# A nanobody on the helical face of a BON domain

The starting design was a 115-residue nanobody (VHH) set against a BON domain-containing protein from Planctomycetia.

Target sequence: MNHDSNQFDTTHSLDESSNSSNCCLATIARQRLHSSGYALLKLVQCEQKNGVIVIRGTVSSYFLKQIAQEQLRSIQGMTHIVNELVVQKEL

Starting nanobody: QVQLQESGGGLVQAGGSLRLSCAVSGITISNYNMYWYRQAPGKQRELVAIIVSSGDTDYADSAKGRFTISRDNTKNTVYLQMDNLKPEDTAVYYCNANVGPAEYWGQGTQVTVSS

Structure prediction before any mutation:
Amino acid sequence: MNHDSNQFDTTHSLDESSNSSNCCLATIARQRLHSSGYALLKLVQCEQKNGVIVIRGTVSSYFLKQIAQEQLRSIQGMTHIVNELVVQKEL
Amino acid sequence: QVQLQESGGGLVQAGGSLRLSCAVSGITISNYNMYWYRQAPGKQRELVAIIVSSGDTDYADSAKGRFTISRDNTKNTVYLQMDNLKPEDTAVYYCNANVGPAEYWGQGTQVTVSS
């Protein structure tokens, strides 16, 4: 358990050999959403599966839904994004 | 194959107007979210406007009240009406469609706003 975060799941035998990196796609994605300057994006849940980043949660506009995807577009090692954010304009 | 072709860019004085068009083939635009982006020299590309499949729209703060995204589903074309243009609106404008994991971009159209 070399992590303070919940990315312990990257301690699986396939991932564990990369001791010099504490990164996983989900952790990087979450960091970028936190840095975006949009409060609702800090609440978005990020998961990874086989190089795919999946984002889930609720945002207040279609603009924010797309902005979340834009924050993640350049992440190295990602194949694509599955954007499952739900838009609720009354949020 | 999906193709997006922007047009309508050009040189305009500050305070002027332009209408950009994005002619789309290979998909039916009313089934997807359509986007306008722009990129000024030396800056990151930024989202400007969205029209979703239902017809709802959203805008960047910098565009609200001045720009209007619309579409003509019979011509399979998306528009960006830009009014009260400012020098800071100078950029290459790109049309974008997001079709599942695939994304499609036009080649861009240059908009130059002189002061």

Numbering is sequential along each chain and follows no antibody scheme. Every structure and outcome here reflects a computer prediction, and none was measured at the bench.

The nanobody lay against a helical stretch of the target, using its framework as well as its loops. Its L47, I50, V52, D56, D58 and A60 gathered around the target's aromatic pair, Y62 and F63. Further along, the binder's Y35 hydrogen-bonded to Q66, and its Y37 to Q66, E70 and R73. From CDR3, E103 formed a salt bridge with the target's R73, while P101 rested on the target's H80.

A script chose the replacements. Each candidate was built on the best design so far, here called the working design, and compared with it.

## CDR2 and CDR3

The first candidate, T57W, left predicted affinity about unchanged. In CDR2, the threonine had only grazed the target's K89, and the tryptophan merely brushed K89 and Y62. The large ring apparently found no surface to settle against, and the starting design stayed in place.

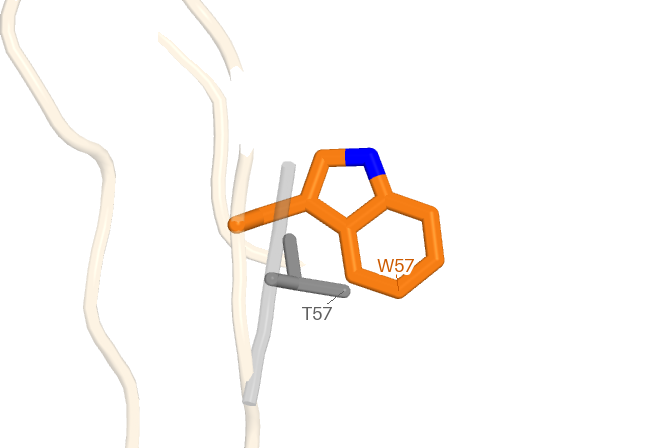
T57W, with the old side chain gray and the new one orange; target residues, blue in these close-ups, are too distant to appear here. Only one of the repeated predictions is pictured each time, with dashes for its possible hydrogen bonds; a bond that most other predictions lack is treated as absent in the text.

D58N+Y59S+E103Y was expected to lower affinity sharply, and it yielded no reliable pose. The binder's D58 had hydrogen-bonded to the backbone of Y62 and leaned on both target aromatics, while Y59 scarcely reached F63. Removing two negative charges, including the partner of R73, was a plausible cause, though the three effects could not be separated.

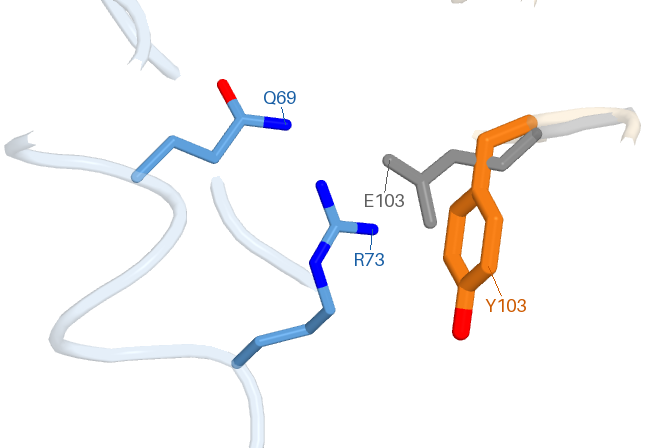
E103Y, laid onto the earlier design's pose, with the target's Q69 and R73.

According to the prediction, V52A+N98I+E103Q made the binder much worse at holding the target. Its placement became uncertain. Alanine shortened a side chain that had lain against the target's Y62, and isoleucine put a hydrocarbon near the polar Q66 and Q69. Glutamine kept the shape of E103 without the charge that paired with R73. Any of these could have contributed.

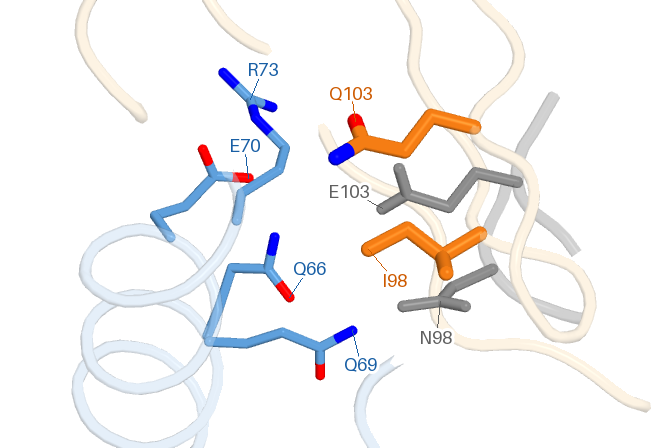
E103Q and N98I beside the target's Q66, Q69, E70 and R73.

With Y59R, the modelled complex was likely no different in strength from that of the working design. Tyrosine and arginine alike made only glancing contact with the target's F63. Since an aromatic ring could give way to a positive charge, this CDR2 position seemed to lie outside the core of the interface.

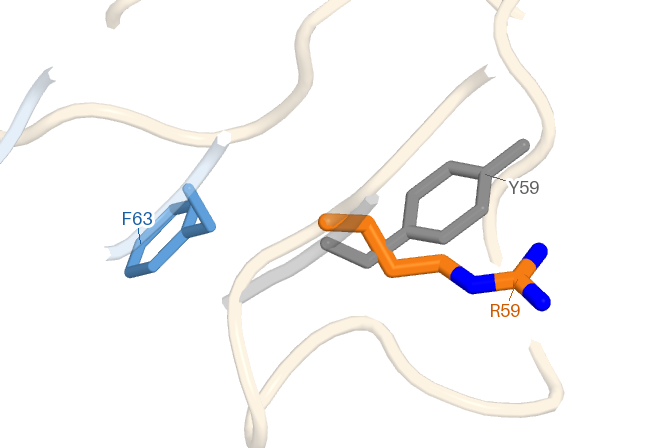
Y59R next to the target's F63.

## Along the helix, from Y62 to R73

Had Y35H been made, binding was predicted to stay much as it was. In CDR1, histidine both pressed against the target's Q66 and hydrogen-bonded to it, as tyrosine had. Nearby, the binder's N98 gained a bond to Q66 and E103 settled against R73, while Y37 lost its bond to E70. The smaller polar ring looked like an adequate substitute, but it was not adopted.

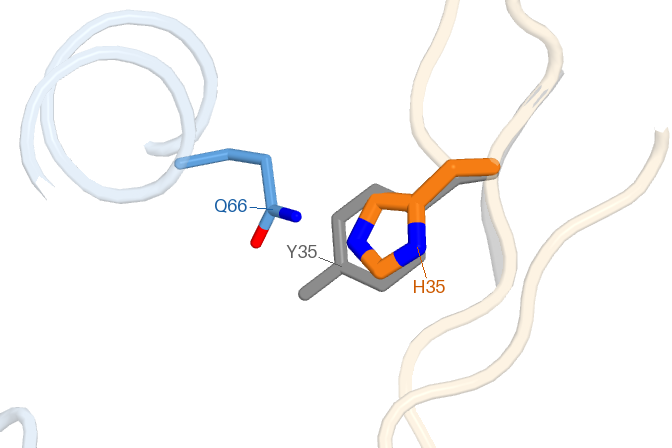
Y35H and the target's Q66.

Against the target, the I50T form was predicted to perform worse than the working design, with no dependable pose. Isoleucine at this CDR2 position had touched both of the target's rings, Y62 and F63. Threonine is smaller and carries a hydroxyl, so it probably offered them too little nonpolar surface.

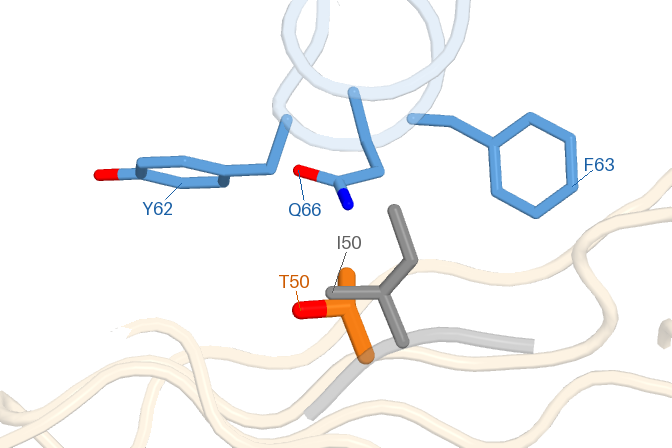
I50T among the target's Y62, F63 and Q66.

Y35S+I50K+Y59K cut predicted affinity steeply and left the binder without a clear placement. Serine removed the ring that had met the target's Q66, and lysine at 50 brought a charge to the aromatic pair. Position 59 had already tolerated arginine, which made the other two replacements the likelier culprits.

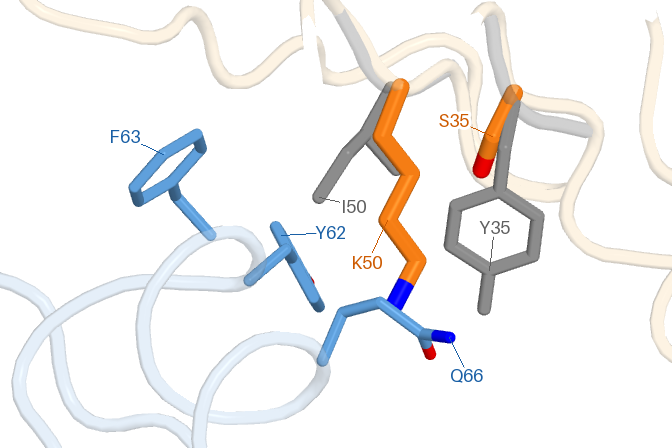
I50K and Y35S, laid onto the earlier design's pose, with the target's Y62, F63 and Q66.

E103I was expected to lower affinity for the target, and the pose could no longer be trusted. This time the CDR3 glutamate had changed alone. Isoleucine can neither balance a charge nor accept a hydrogen bond with its side chain, so the result suggested that the salt bridge to the target's R73 helped hold the complex together.

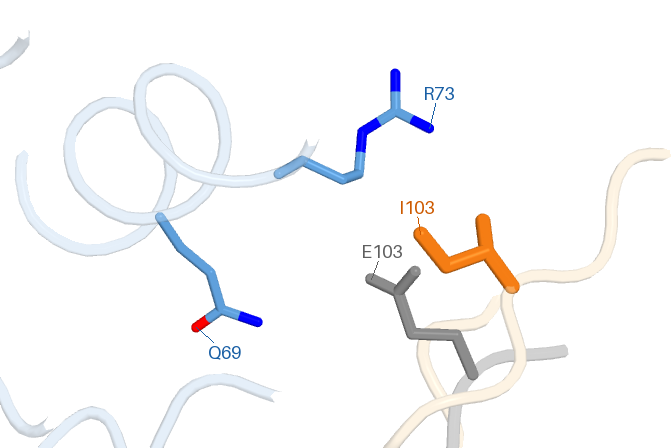
E103I near the target's Q69 and R73.

According to the prediction, I50L+D58E made the binder better at holding the target, and it became the working design. Leucine kept the contacts with the target's Y62 and F63. Glutamate, one carbon longer than aspartate, lay against S61 and Y62, hydrogen-bonded to the backbone of both aromatics, and reached K89 for a salt bridge.

Elsewhere, the binder's N98 gained a bond to Q66 and its D56 came off Y62. The extra reach at 58 was an appealing explanation, although this pair alone could not establish it.

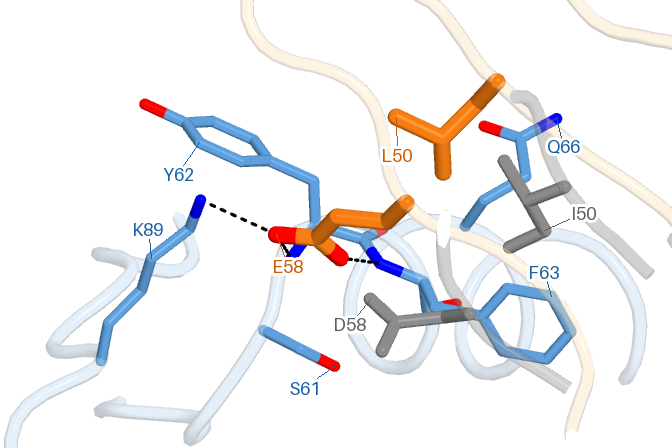
D58E and I50L with the target's S61, Y62, F63, Q66 and K89.

The modelled complex bearing E58D+N98M+E103R was likely far looser than that of the new working design. Aspartate gave up the target's K89, S61 and the F63 backbone, and methionine lost the hydrogen bond to Q66. The binder's E103 had by now engaged Q69 as well as R73; arginine abandoned both and paired with E70. The binder's D56 returned to Y62, while its L47 left I67. One new salt bridge apparently could not cover so many losses.

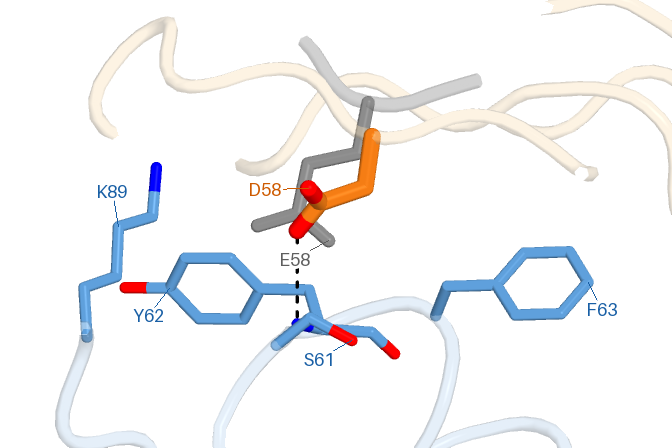
E58D with the target's S61, Y62, F63 and K89.

## The strand edge and the helix beside it

P101Y was predicted to improve binding, and it was carried forward. Proline in CDR3 had rested only on the target's H80, in a loop. Tyrosine kept that contact and extended to V82 on the adjoining strand. Its broad ring presumably covered nonpolar surface that the compact proline could not reach.

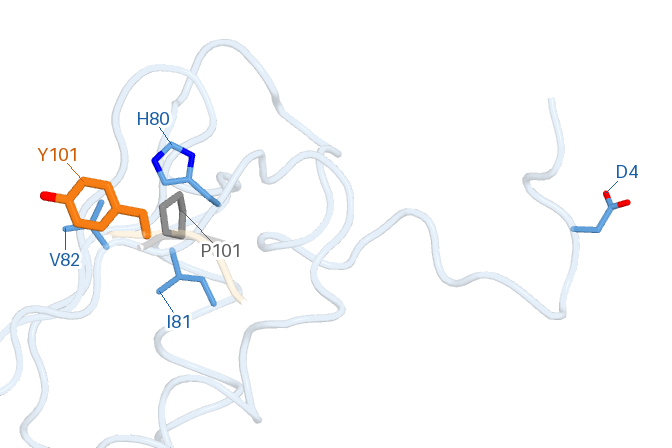
P101Y with the target's D4, H80, I81 and V82.

The L50Y form was predicted to perform far worse than the working design, and no convincing pose emerged. Leucine had fitted against the target's Y62 and F63, where a rigid tyrosine may have been too bulky. Taken with the threonine result, this pointed to a space suited to a medium-sized aliphatic side chain.

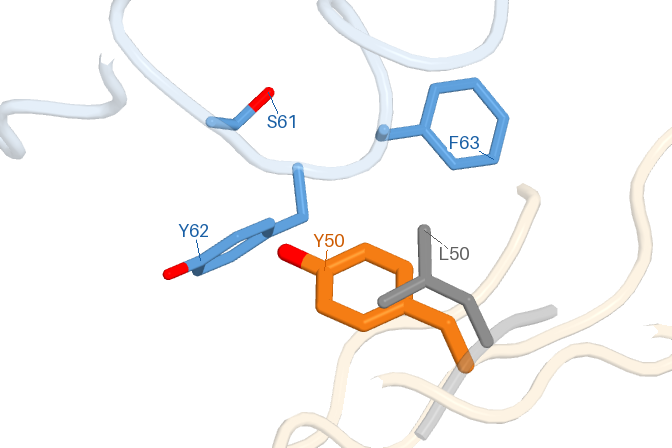
L50Y beside the target's S61, Y62 and F63.

Y35R+Y101T lowered predicted affinity. Arginine preserved both kinds of contact with the target's Q66, but threonine touched only H80 and let go of V82. The binder's N98 also lost its bond to Q66, and its E103 sat near the like-charged E70. Losing V82 fitted the earlier lesson from position 101, though the arginine may have shared the blame.

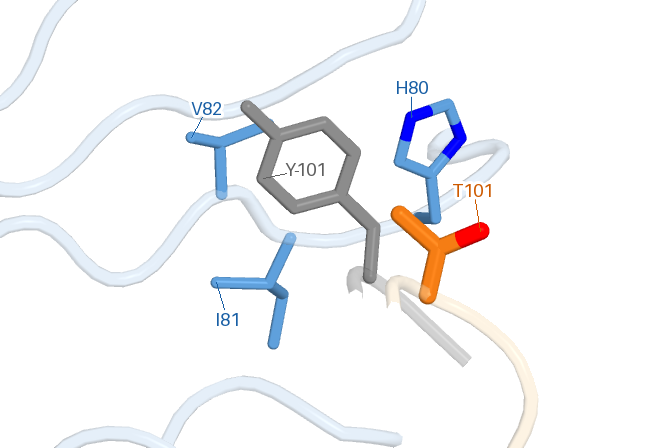
Y101T with the target's H80, I81 and V82.

N33S+Y59F+N96Q was expected to raise affinity, and all three replacements entered the working design. Serine in CDR1 gave up a faint contact with the target's Y62, and phenylalanine skimmed F63 just as tyrosine had. The clearest change came in CDR3, where the longer Q96 hydrogen-bonded to the target's Q66, which asparagine had hardly reached. The binder's N98 added a bond to Q69, and E103 lay against R73. The richer polar network was a reasonable explanation, but no replacement was tested alone.

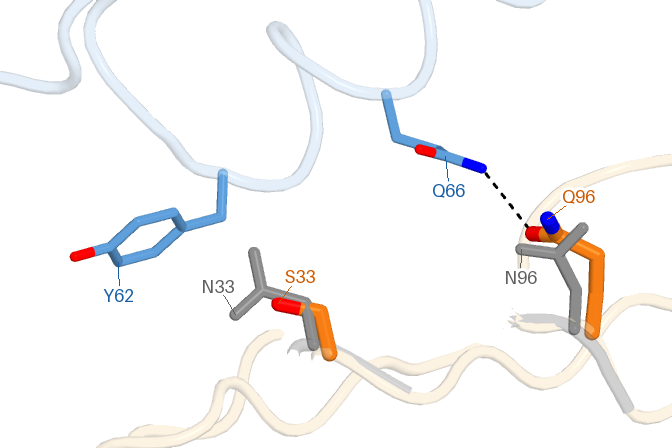
N96Q and N33S with the target's Y62 and Q66.

## Around S61, the aromatic pair and K89

According to the prediction, E58D made the binder worse at holding the target. Aspartate still hydrogen-bonded to the backbone of the target's Y62 and F63 and rested on F63. However, it lost the K89 salt bridge and the close fit against S61 and Y62, and the binder's N98 lost its bond to Q69. With the charge unchanged, this single replacement suggested that glutamate's length mattered.

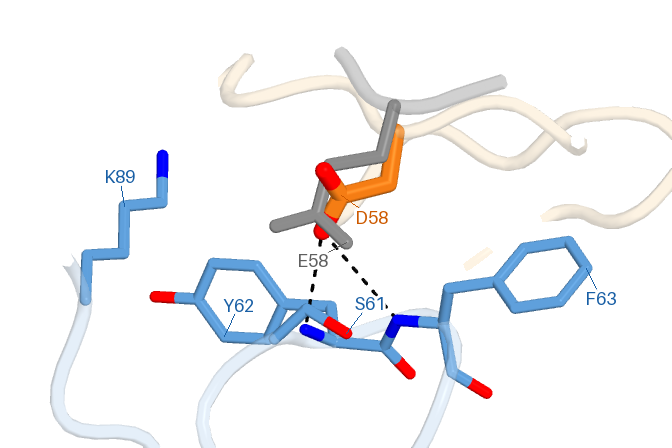
E58D beside the target's S61, Y62, F63 and K89.

With E58W, the modelled complex was likely much looser, and its arrangement was uncertain. Tryptophan might seem a natural neighbor for the target's two aromatics, but glutamate had been accepting hydrogen bonds from their backbone and pairing with K89. An indole can do neither job, and its bulk may have crowded the site as well.

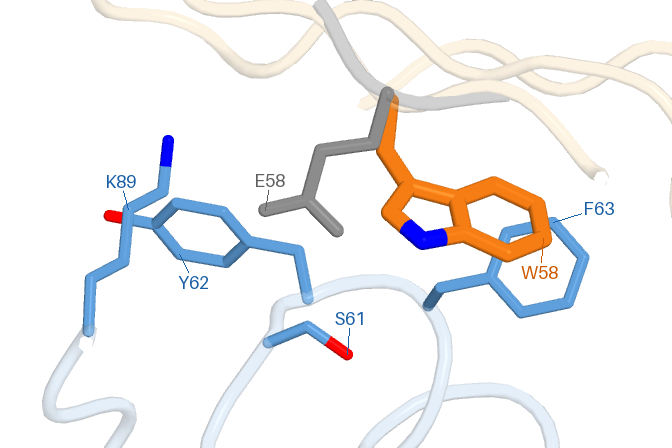
E58W, laid onto the earlier design's pose, with the target's S61, Y62, F63 and K89.

L50S+F59L+E103N was expected to compromise binding severely, and it produced no settled pose. Serine stripped away the nonpolar contact with the target's Y62 and F63. Asparagine removed the charge facing R73 and shortened the side chain that had bonded to Q69. Both echoed earlier setbacks, whereas position 59, at the margin of F63, had been forgiving.

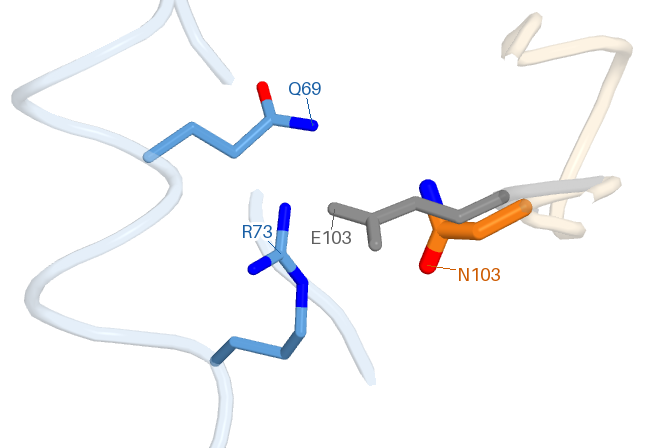
E103N, laid onto the earlier design's pose, with the target's Q69 and R73.

The Y35W+E58N form was predicted to perform far worse than the working design and could not be placed reliably. Tryptophan enlarged the ring facing the target's Q66. Asparagine lacked both the length and the charge with which glutamate had reached K89. The other results at 58 made that loss a credible cause, but crowding at 35 could not be excluded.

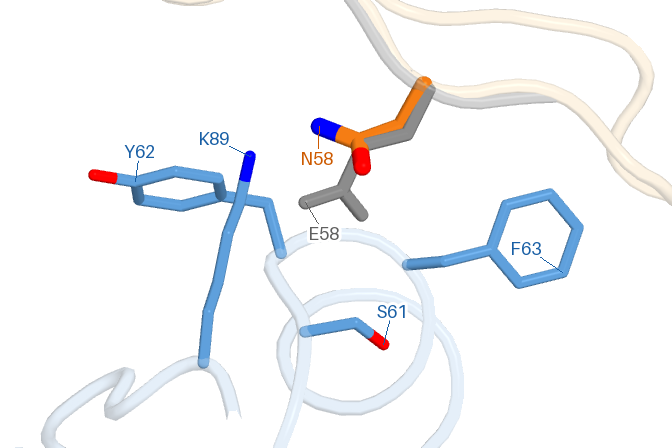
E58N, laid onto the earlier design's pose, with the target's S61, Y62, F63 and K89.

## What this target wants from a binder

The best design overall carried N33S+I50L+D58E+Y59F+N96Q+P101Y. It was predicted to bind far better than the start, with a confidently modelled interface.

Final nanobody: QVQLQESGGGLVQAGGSLRLSCAVSGITISNYSMYWYRQAPGKQRELVALIVSSGDTEFADSAKGRFTISRDNTKNTVYLQMDNLKPEDTAVYYCQANVGYAEYWGQGTQVTVSS

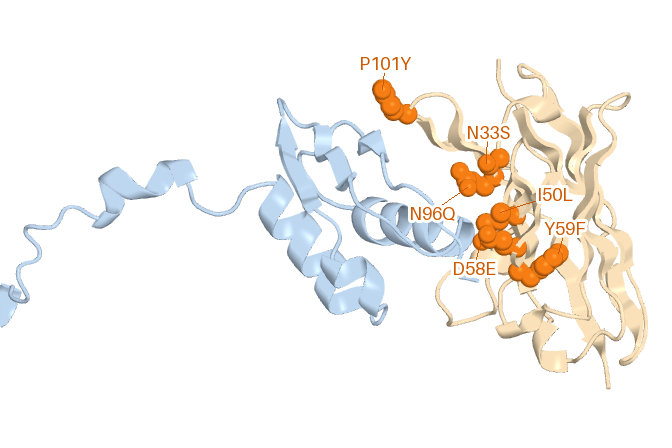
The whole final complex, with the target pale blue, the binder pale orange and the side chains that differ from the start as orange spheres.

The predictions favored nonpolar cover for the target's Y62 and F63, supplied by the binder's L47, L50, V52 and A60. Position 50 suited leucine or isoleucine, while the smaller, polar threonine and the larger tyrosine both fared poorly. At the other edge, tyrosine at 101 was favored, spanning the target's H80 and V82.

They also favored two glutamates on the binder. E58 had the length to meet both the Y62 and F63 backbone and K89, while E103 engaged R73 and Q69. Between them, the target's Q66, Q69 and E70 took hydrogen bonds from the binder's Y35, Y37, Q96 and N98, with histidine an acceptable alternative at 35.

Positions 57 and 59 appeared to leave room for variation. The changes to avoid, by these predictions, were shortening E58, removing the negative charge at 58 or 103, and putting a polar or oversized side chain at 50.